Mutating a minibinder against a calcineurin-like phosphoesterase

A tryptophan stands out at this binding site, on a strand just before a short loop. The target is a calcineurin-like phosphoesterase domain-containing protein from Acetobacteraceae, possibly just one domain of it, and the binder is a helical protein of 67 residues. All structures and binding effects here are a prediction model's presumably reasonable guesses, not measurements.

Target sequence: MKFREVILAGQHLWLLPGGAVFLPEVGTLVVADLHLGKGTSARSRGVLLPPGDTMETLEKLSKLLDSYAPQHLIALGDSFHDGQAGDRFLDDEKSRLEAITCAVSTVWVAGNHDTLPVSGLSGSWVEECLLGNLILRHIPSAAIPSGKGEVAGHLHPKIRMRIKGHAISRPCFMIGPDRMILPAFGAYTGGLSTVSQAFGDLFSRPPSIYVWGADQIFRVE

Starting binder: QMTKKEKRAEKIELRIELALVNVLIEEFEELYKEYKKSGNDKNAKKAKSIIKILKELKKEIKEELKQ

Backbone model:
């Protein structure tokens, strides 16, 4: 697995295949928009999604934790699809999540779906956190203080194109001079095309866009 | 007869296509390895054929970007 290094606010960040970011200087792995419990919520409302979405997301996260052995995990908002996601976890999903939170110091940043701490879950719950010069929050702020950078999620950026008659949609990182928007990490998530107006006001210049295959990061520009 | 703005937009689209073709090549190469390992020769042959088409497209895109 081959990471791509970028610099944001003077700090080194490694973009990882799978949609995570690793900060090597502080041993910290960052993911956004896990949406654990999404498939079970959809089924309770009569919408069919593939079974095992939560375990697939947790297994992907576990592989990254094994590979990078971070001292800290930061879940950058909307980690749980709704306030009742924990009540719907299968036993093996609950065990896997507990194993993760026992193995790595975890910070849960509040999102718009999980605005309150989840009962019984290890880790600390915050509205945002500062990691060196980087402000980590779920929803991108209106303004970033001078000398700081921001890493945010929420918008689930995707690149979309038709290739050989097939509609292709892939999650992506969007990176400007002082802001990075993470893709959603969770399996089977929807998202916004990079040409959406929601991104237009977040970047003072056209952002760099990165996608990944099985093994490496590819820059669009 | 393309304008400067239109030529820039075309190159952006080609770069997007190139990035996505690279993603698809890697994903099908991984699928090919999995199908070969499990003895699924029918799907391994399909994956290999798709990889060939994508690699030809990749070459075409790269040539067009040199303009």
């Amino acid at each position: 697995m081959k990471f791509r290094e970028v610099i944001l606010a003077g700090q080194h960040l490694w973009l990882l295949p799978g949609g995570a970011v690793f900060l090597p200087e502080v041993g910290t792995l960052v993911v956004a928009d896990l949406h654990l419990g999404k498939g079970t919520s959809a089924r309770s409302r009569g919408v069919l999604l593939p079974p095992g979405d939560t375990m697939e997301t947790l297994e992907k996260l576990s592989k990254l934790l094994d590979s990078y052995a971070p001292q800290h995990l930061i879940a950058l908002g909307d980690s749980f699809h709704d306030g009742q996601a924990g009540d719907r976890f299968l036993d093996d999903e609950k065990s896997r999540l507990e194993a993760i939170t026992c193995a790595v110091s975890t910070v849960w940043v509040a999102g718009n779906h999980d605005t309150l701490p989840v009962s019984g879950l290890s880790g600390s719950w915050v509205e945002e956190c500062l990691l060196g010069n980087l402000i980590l929050r779920h929803i991108p702020s209106a303004a970033i203080p001078s000398g700081k950078g921001e890493v945010a999620g929420h918008l689930h950026p995707k690149i979309r194109m038709r290739i050989k008659g097939h509609a292709i949609s892939r999650p992506c990182f969007m990176i400007g001079p002082d802001r990075m928007i993470l893709p959603a990490f969770g399996a089977y998530t929807g998202g916004l095309s990079t040409v959406s107006q929601a991104f237009g006001d977040l970047f003072s210049r056209p952002p760099s866009i990165y996608v990944w295959g099985a093994d490496q990061i590819f820059r669009v520009e | 007869q393309m304008t400067k703005k239109e030529k820039r937009a075309e190159k952006i689209e080609l770069r997007i296509e190139l990035a996505l073709v690279n993603v698809l090549i890697e994903e099908f190469e991984e699928l090919y390895k999995e199908y070969k390992k499990s003895g699924n020769d029918k799907n391994a042959k399909k994956a290999k054929s798709i990889i060939k088409i994508l690699k030809e497209l990749k070459k075409e895109i790269k040539e067009e970007l040199k303009q």

Each candidate is made from the best design so far and compared with it. Mutations are always in the binder, and target residues are identified as such.

1. Q: How does a candidate with R15F, N22L, V23H and E26H, all in helix 1, fare? A: It is far inferior by the score. Originally, R15 grazes target V220 and E221, N22 meets target F218, V23 sits against the target's W212 strand, and E26 hydrogen-bonds to the target's A214–Q216 loop. The mutant cannot be placed reliably, and no single mutation can be blamed.

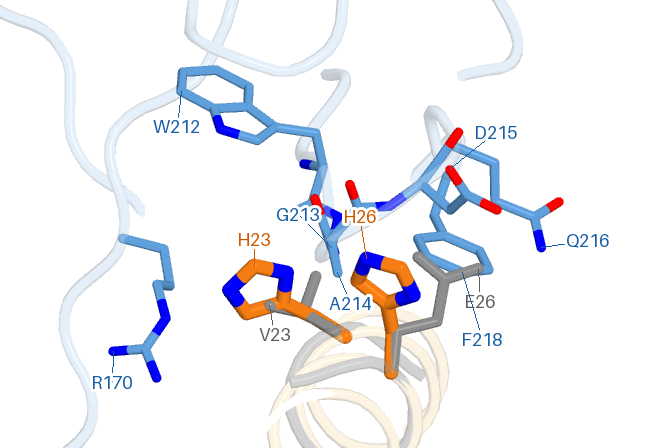
E26H and V23H overlaid on the earlier pose near target W212, Q216 and F218, with old side chains gray, new ones orange and target residues blue. These views use one predicted model apiece and draw its polar contacts as dashes; some don't hold up in repeat predictions, and the text doesn't count them.

2. Q: What comes of L57V in helix 2? A: The score rates it far inferior. L57 rests against target K164, and with valine the model finds no dependable binding arrangement. Valine is shorter and branches at its beta carbon, next to the backbone, which may spoil the contact or the helix.

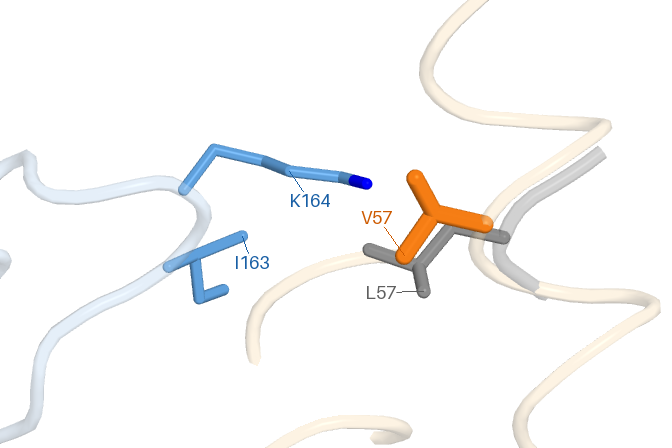
L57V beside target I163 and K164.

3. Q: How does E26Y compare? A: By the score, it is far inferior. E26 hydrogen-bonds to the backbone of target A214, D215 and Q216, and the tyrosine version has no trustworthy placement. A carboxylate can accept bonds from several backbone NH groups at once, which a bulky phenol probably cannot imitate.

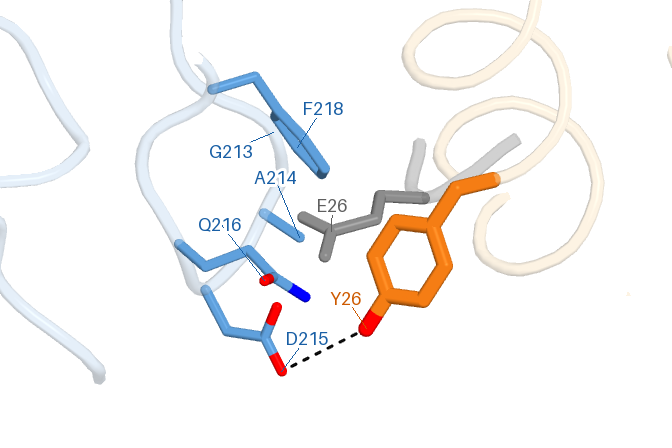
E26Y with target G213 to Q216 and F218.

4. Q: What does L20R do in helix 1? A: This candidate is far inferior by the score. L20 lies among target I159, I163, I168 and R170, and with arginine the predicted complex becomes uncertain. A positive charge is probably unwelcome among three isoleucines and beside another arginine.

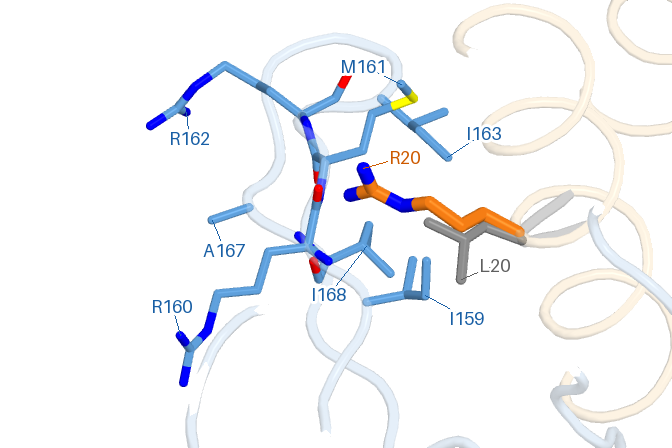
L20R overlaid on the earlier pose, near target I159, M161, I163 and I168.

5. Q: Where do E13Y, I16M, L24M and E26D together leave the design? A: They leave it inferior by the score. Beforehand, E13 touches target M161, I16 touches target I159, M161 and V220, L24 meets target I168, and E26 holds the target loop. No reliable complex emerges, and this candidate cannot separate the four effects.

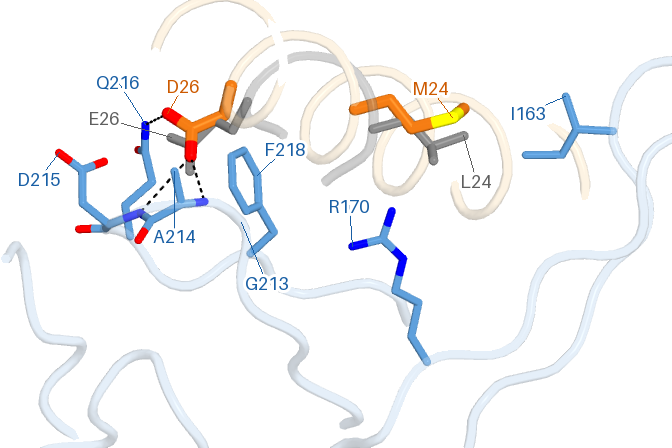
E26D and L24M with target I163, R170 and the G213–Q216 loop.

6. Q: How does L57I fare? A: The score puts it far below the best design so far. Where leucine leans on target K164, isoleucine yields no convincing pose. The two are equal in size, so shape is the likely issue: isoleucine, like valine, is beta-branched and generally less comfortable in a helix.

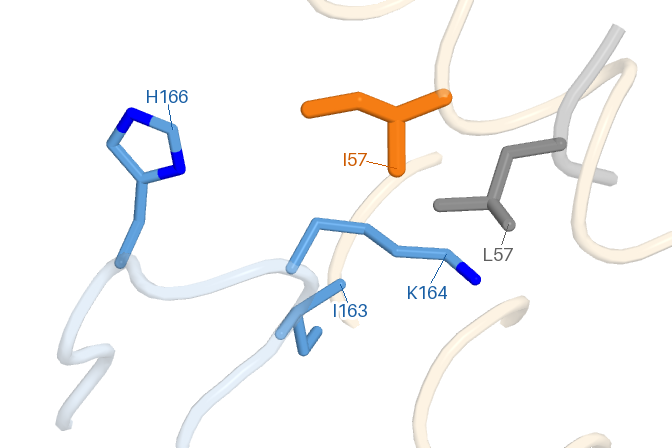
L57I near target I163, K164 and H166.

7. Q: What about I16M alone? A: It proves inferior by the score. I16 fills a hydrophobic patch formed by target I159, M161 and V220, whereas the methionine version is not docked with confidence. A flexible, unbranched chain may fill this patch less firmly. This mutation could be enough to explain candidate 5.

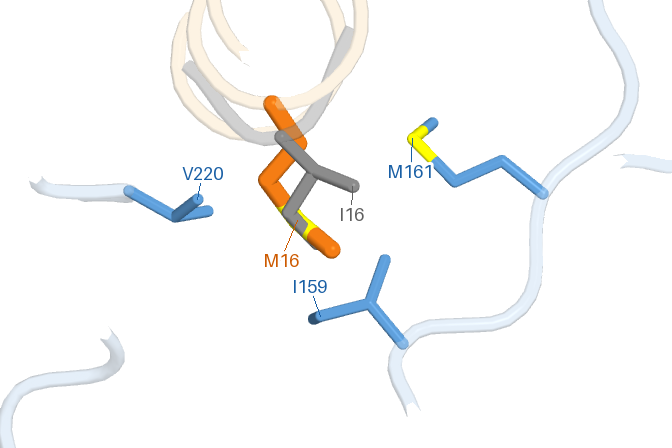
I16M with target I159, M161 and V220.

8. Q: What follows from E13D, N22D, L24A and E26A? A: The result is inferior by the score. The original residues touch target M161, F218, I168 and the A214–Q216 loop, respectively, and the mutant's placement is uncertain. Alanine cannot make E26's side-chain hydrogen bonds, a plausible cost, although the other mutations may contribute.

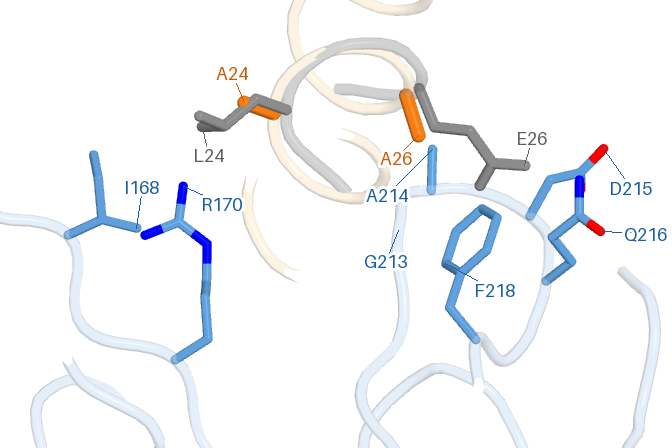
E26A and L24A overlaid on the earlier pose, near target I168, R170 and the G213–Q216 loop.

9. Q: How does E27D in helix 1 compare? A: It is superior by the score and is carried forward. E27 forms a salt bridge with target R170. D27 keeps that bridge and adds a hydrogen bond to the backbone of target A214, so the shorter acid seems better placed to serve both partners.

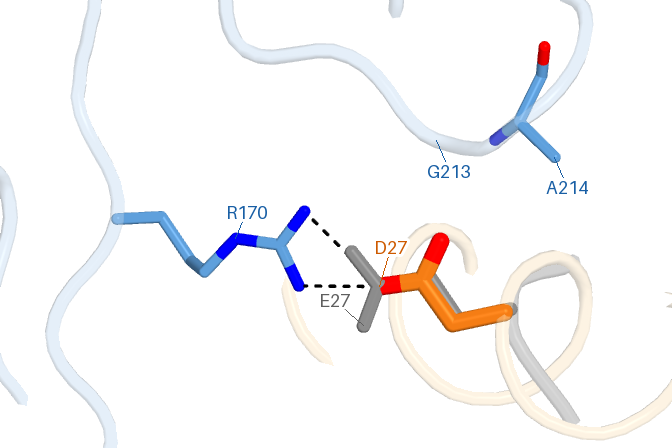
E27D with target R170, G213 and A214.

10. Q: What is the effect of I12T in helix 1? A: The score is essentially unchanged, and I12 stays. Both isoleucine and threonine only brush target E221, which suggests that this position contributes little to the interface.

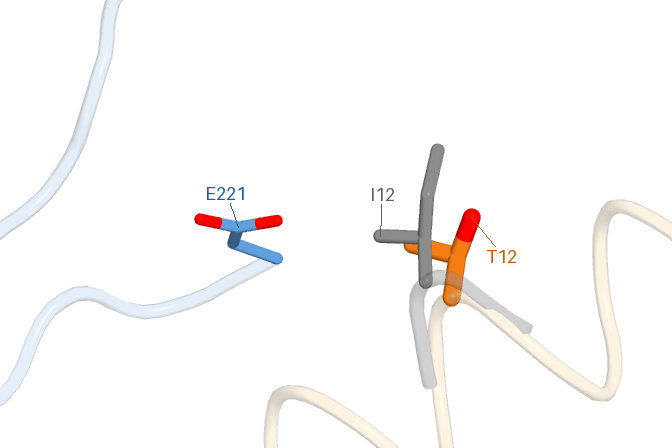
I12T beside target E221.

11. Q: What does E26D do, now that D27 is present? A: The score finds it superior, and it joins the best design so far. Like glutamate, D26 hydrogen-bonds to the backbone of target A214, D215 and Q216, despite the nearby negative charge of target D215. R15, L20 and E30 gain contacts with target E221, M161 and D215, respectively, while I16 loses target V220 and V23 loses target G213. The shorter acid may seat the helix better. Candidate 5 also carried E26D, but with three other mutations and without D27.

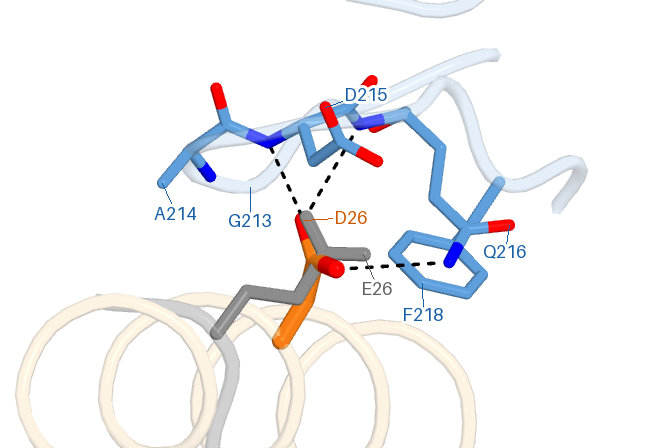
E26D with target G213 to Q216 and F218.

12. Q: How does I53T in helix 2 fare? A: It is about level by the score and is not kept. Either side chain makes only glancing contact with target K164, so its polarity appears to matter little.

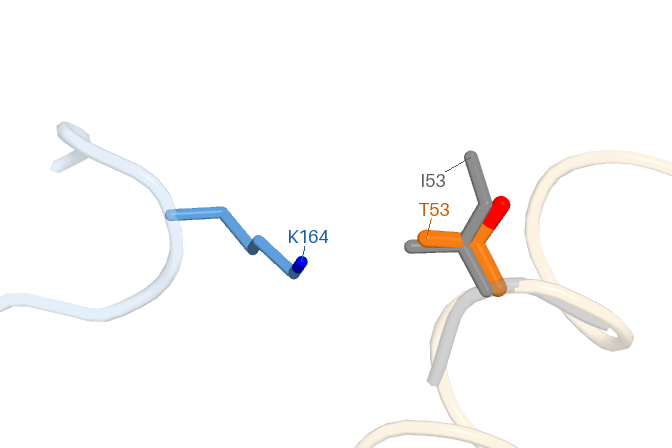
I53T beside target K164.

13. Q: What comes of V23F? A: By the score, the candidate is far inferior. V23 nestles against target R170, V211, W212 and F218, and with phenylalanine the model cannot settle on a pose. Although aromatic neighbors often suit a ring, there is probably too little room here. That would also fit V23H in candidate 1.

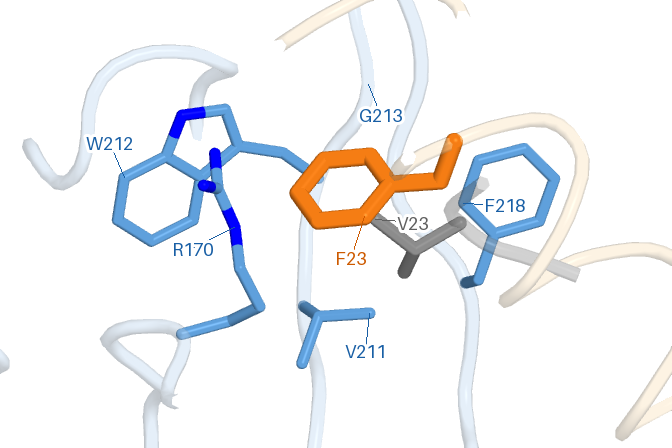
V23F among target R170, V211, W212 and F218.

14. Q: What happens with E17N in helix 1? A: It comes out far inferior by the score. E17 spans target M161 and I163, but N17 reaches only M161. L20 gains target R160 but loses target I168, I16 loses target M161, and V21 loses target I163. Asparagine seems too short to cover this hydrophobic surface.

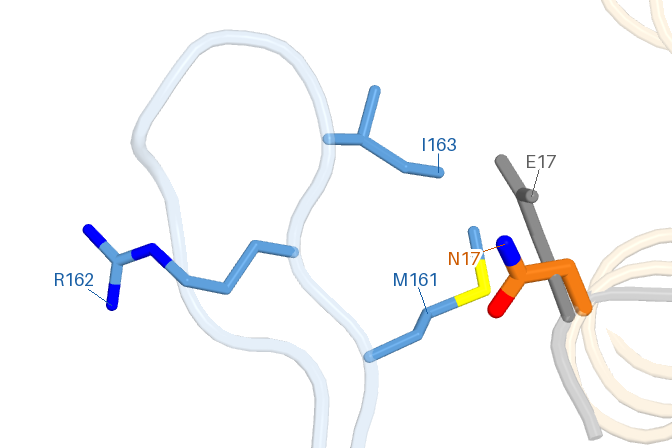
E17N with target M161, R162 and I163.

15. Q: How does D27T compare? A: The score marks it as far inferior. D27 links target R170 to the backbone of target A214, and the threonine version has no dependable placement. Being neutral, threonine cannot form the salt bridge that both acids make, which is the likely cause.

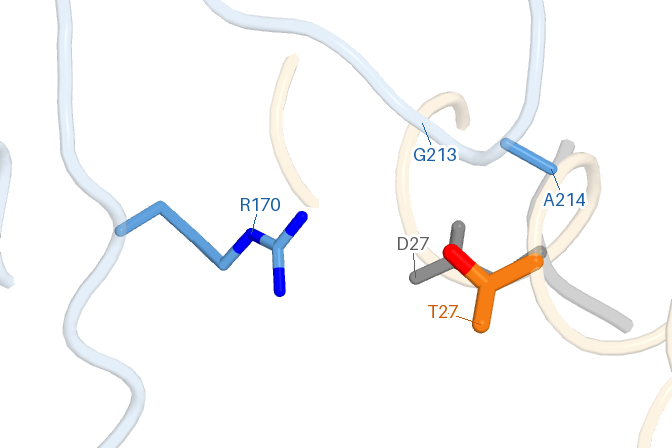
D27T with target R170, G213 and A214.

16. Q: What do E17K and V23A in helix 1 do together with K45A and K52I in helix 2? A: The combination is superior by the score, and all four are carried forward. K17 covers target M161 and I163 as glutamate did, suggesting that reach matters more than charge. A23 retains only target F218 among valine's partners, and positions 45 and 52 have no stable target contact before or after. L20 loses target M161, while E30 loses its contact with the like-charged target D215. The contacts do not clearly explain the gain, and no one mutation can take credit.

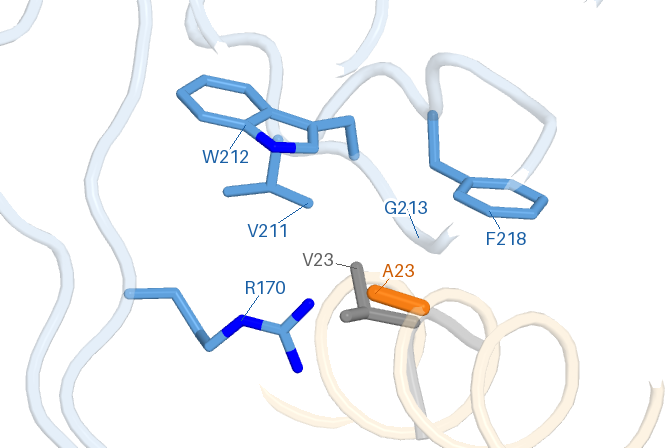
V23A among target R170, V211, W212 and F218.

17. Q: What does K17I do? A: It is far inferior by the score. K17 touches target M161 and I163, whereas I17 keeps only M161. L20 and V21 also lose target I163, L57 loses target K164, and E30 comes near the like-charged target D215. As with asparagine, the side chain appears too short, and being hydrophobic does not compensate.

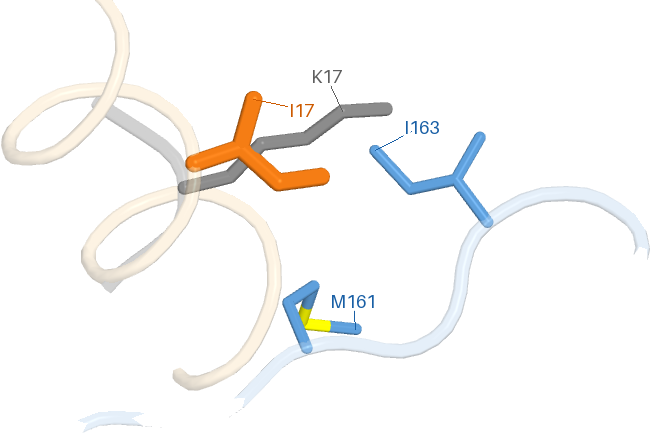
K17I with target M161 and I163.

18. Q: How does I16L fare? A: The score rates it superior, and it is kept. I16 touches target I159 and M161, while L16 touches target I159 and V220. L20 regains target M161, and E30 again touches target D215 despite their like charges. Leucine may let positions 16 and 20 share the patch better, while retaining the branching that methionine lacks.

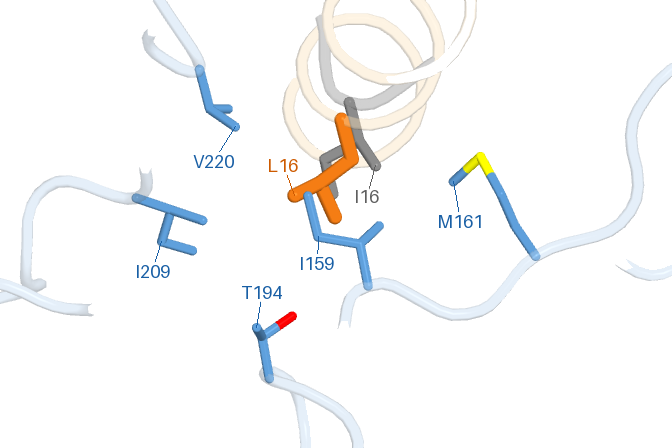
I16L among target I159, M161, T194, I209 and V220.

The best design overall is candidate 18, which carries I16L, E17K, V23A, E26D, E27D, K45A and K52I. It is far superior to the start by the score, and its interface is predicted with confidence.

Final binder: QMTKKEKRAEKIELRLKLALVNALIDDFEELYKEYKKSGNDKNAAKAKSIIIILKELKKEIKEELKQ

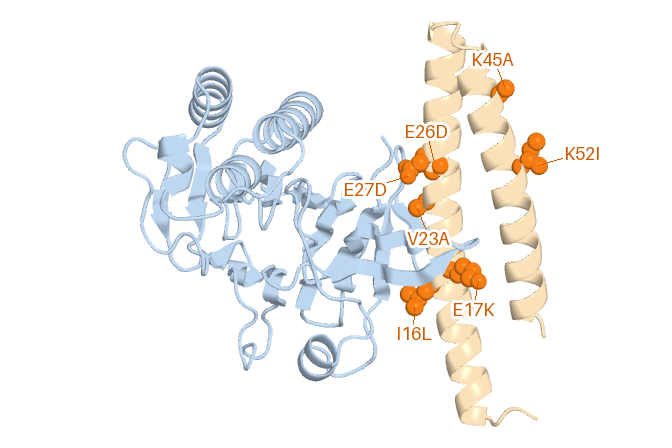
The whole final complex, with the target pale blue, the binder pale orange and side chains that differ from the start as orange spheres.

What does this target want from a binder? The predictions favor a helix with two acids at one end of its contact face. Aspartate at binder position 26 hydrogen-bonds to the target's A214–Q216 backbone, and aspartate at 27 joins target R170 and A214. Glutamate serves less well at each, while tyrosine at 26 and threonine at 27 are strongly disfavored.

Along the target's hydrophobic surface of I159, M161, I163 and V220, the predictions favor leucine at binder positions 16 and 20, and disfavor methionine at 16 and arginine at 20. Position 17 appears to need a long chain, lysine or glutamate, rather than asparagine or isoleucine. Position 23, facing target F218, does best kept small, as alanine or valine, with rings avoided. In helix 2, the predictions favor leucine at 57 against target K164 over either beta-branched replacement, while the peripheral positions 12 and 53 tolerate threonine without gaining from it.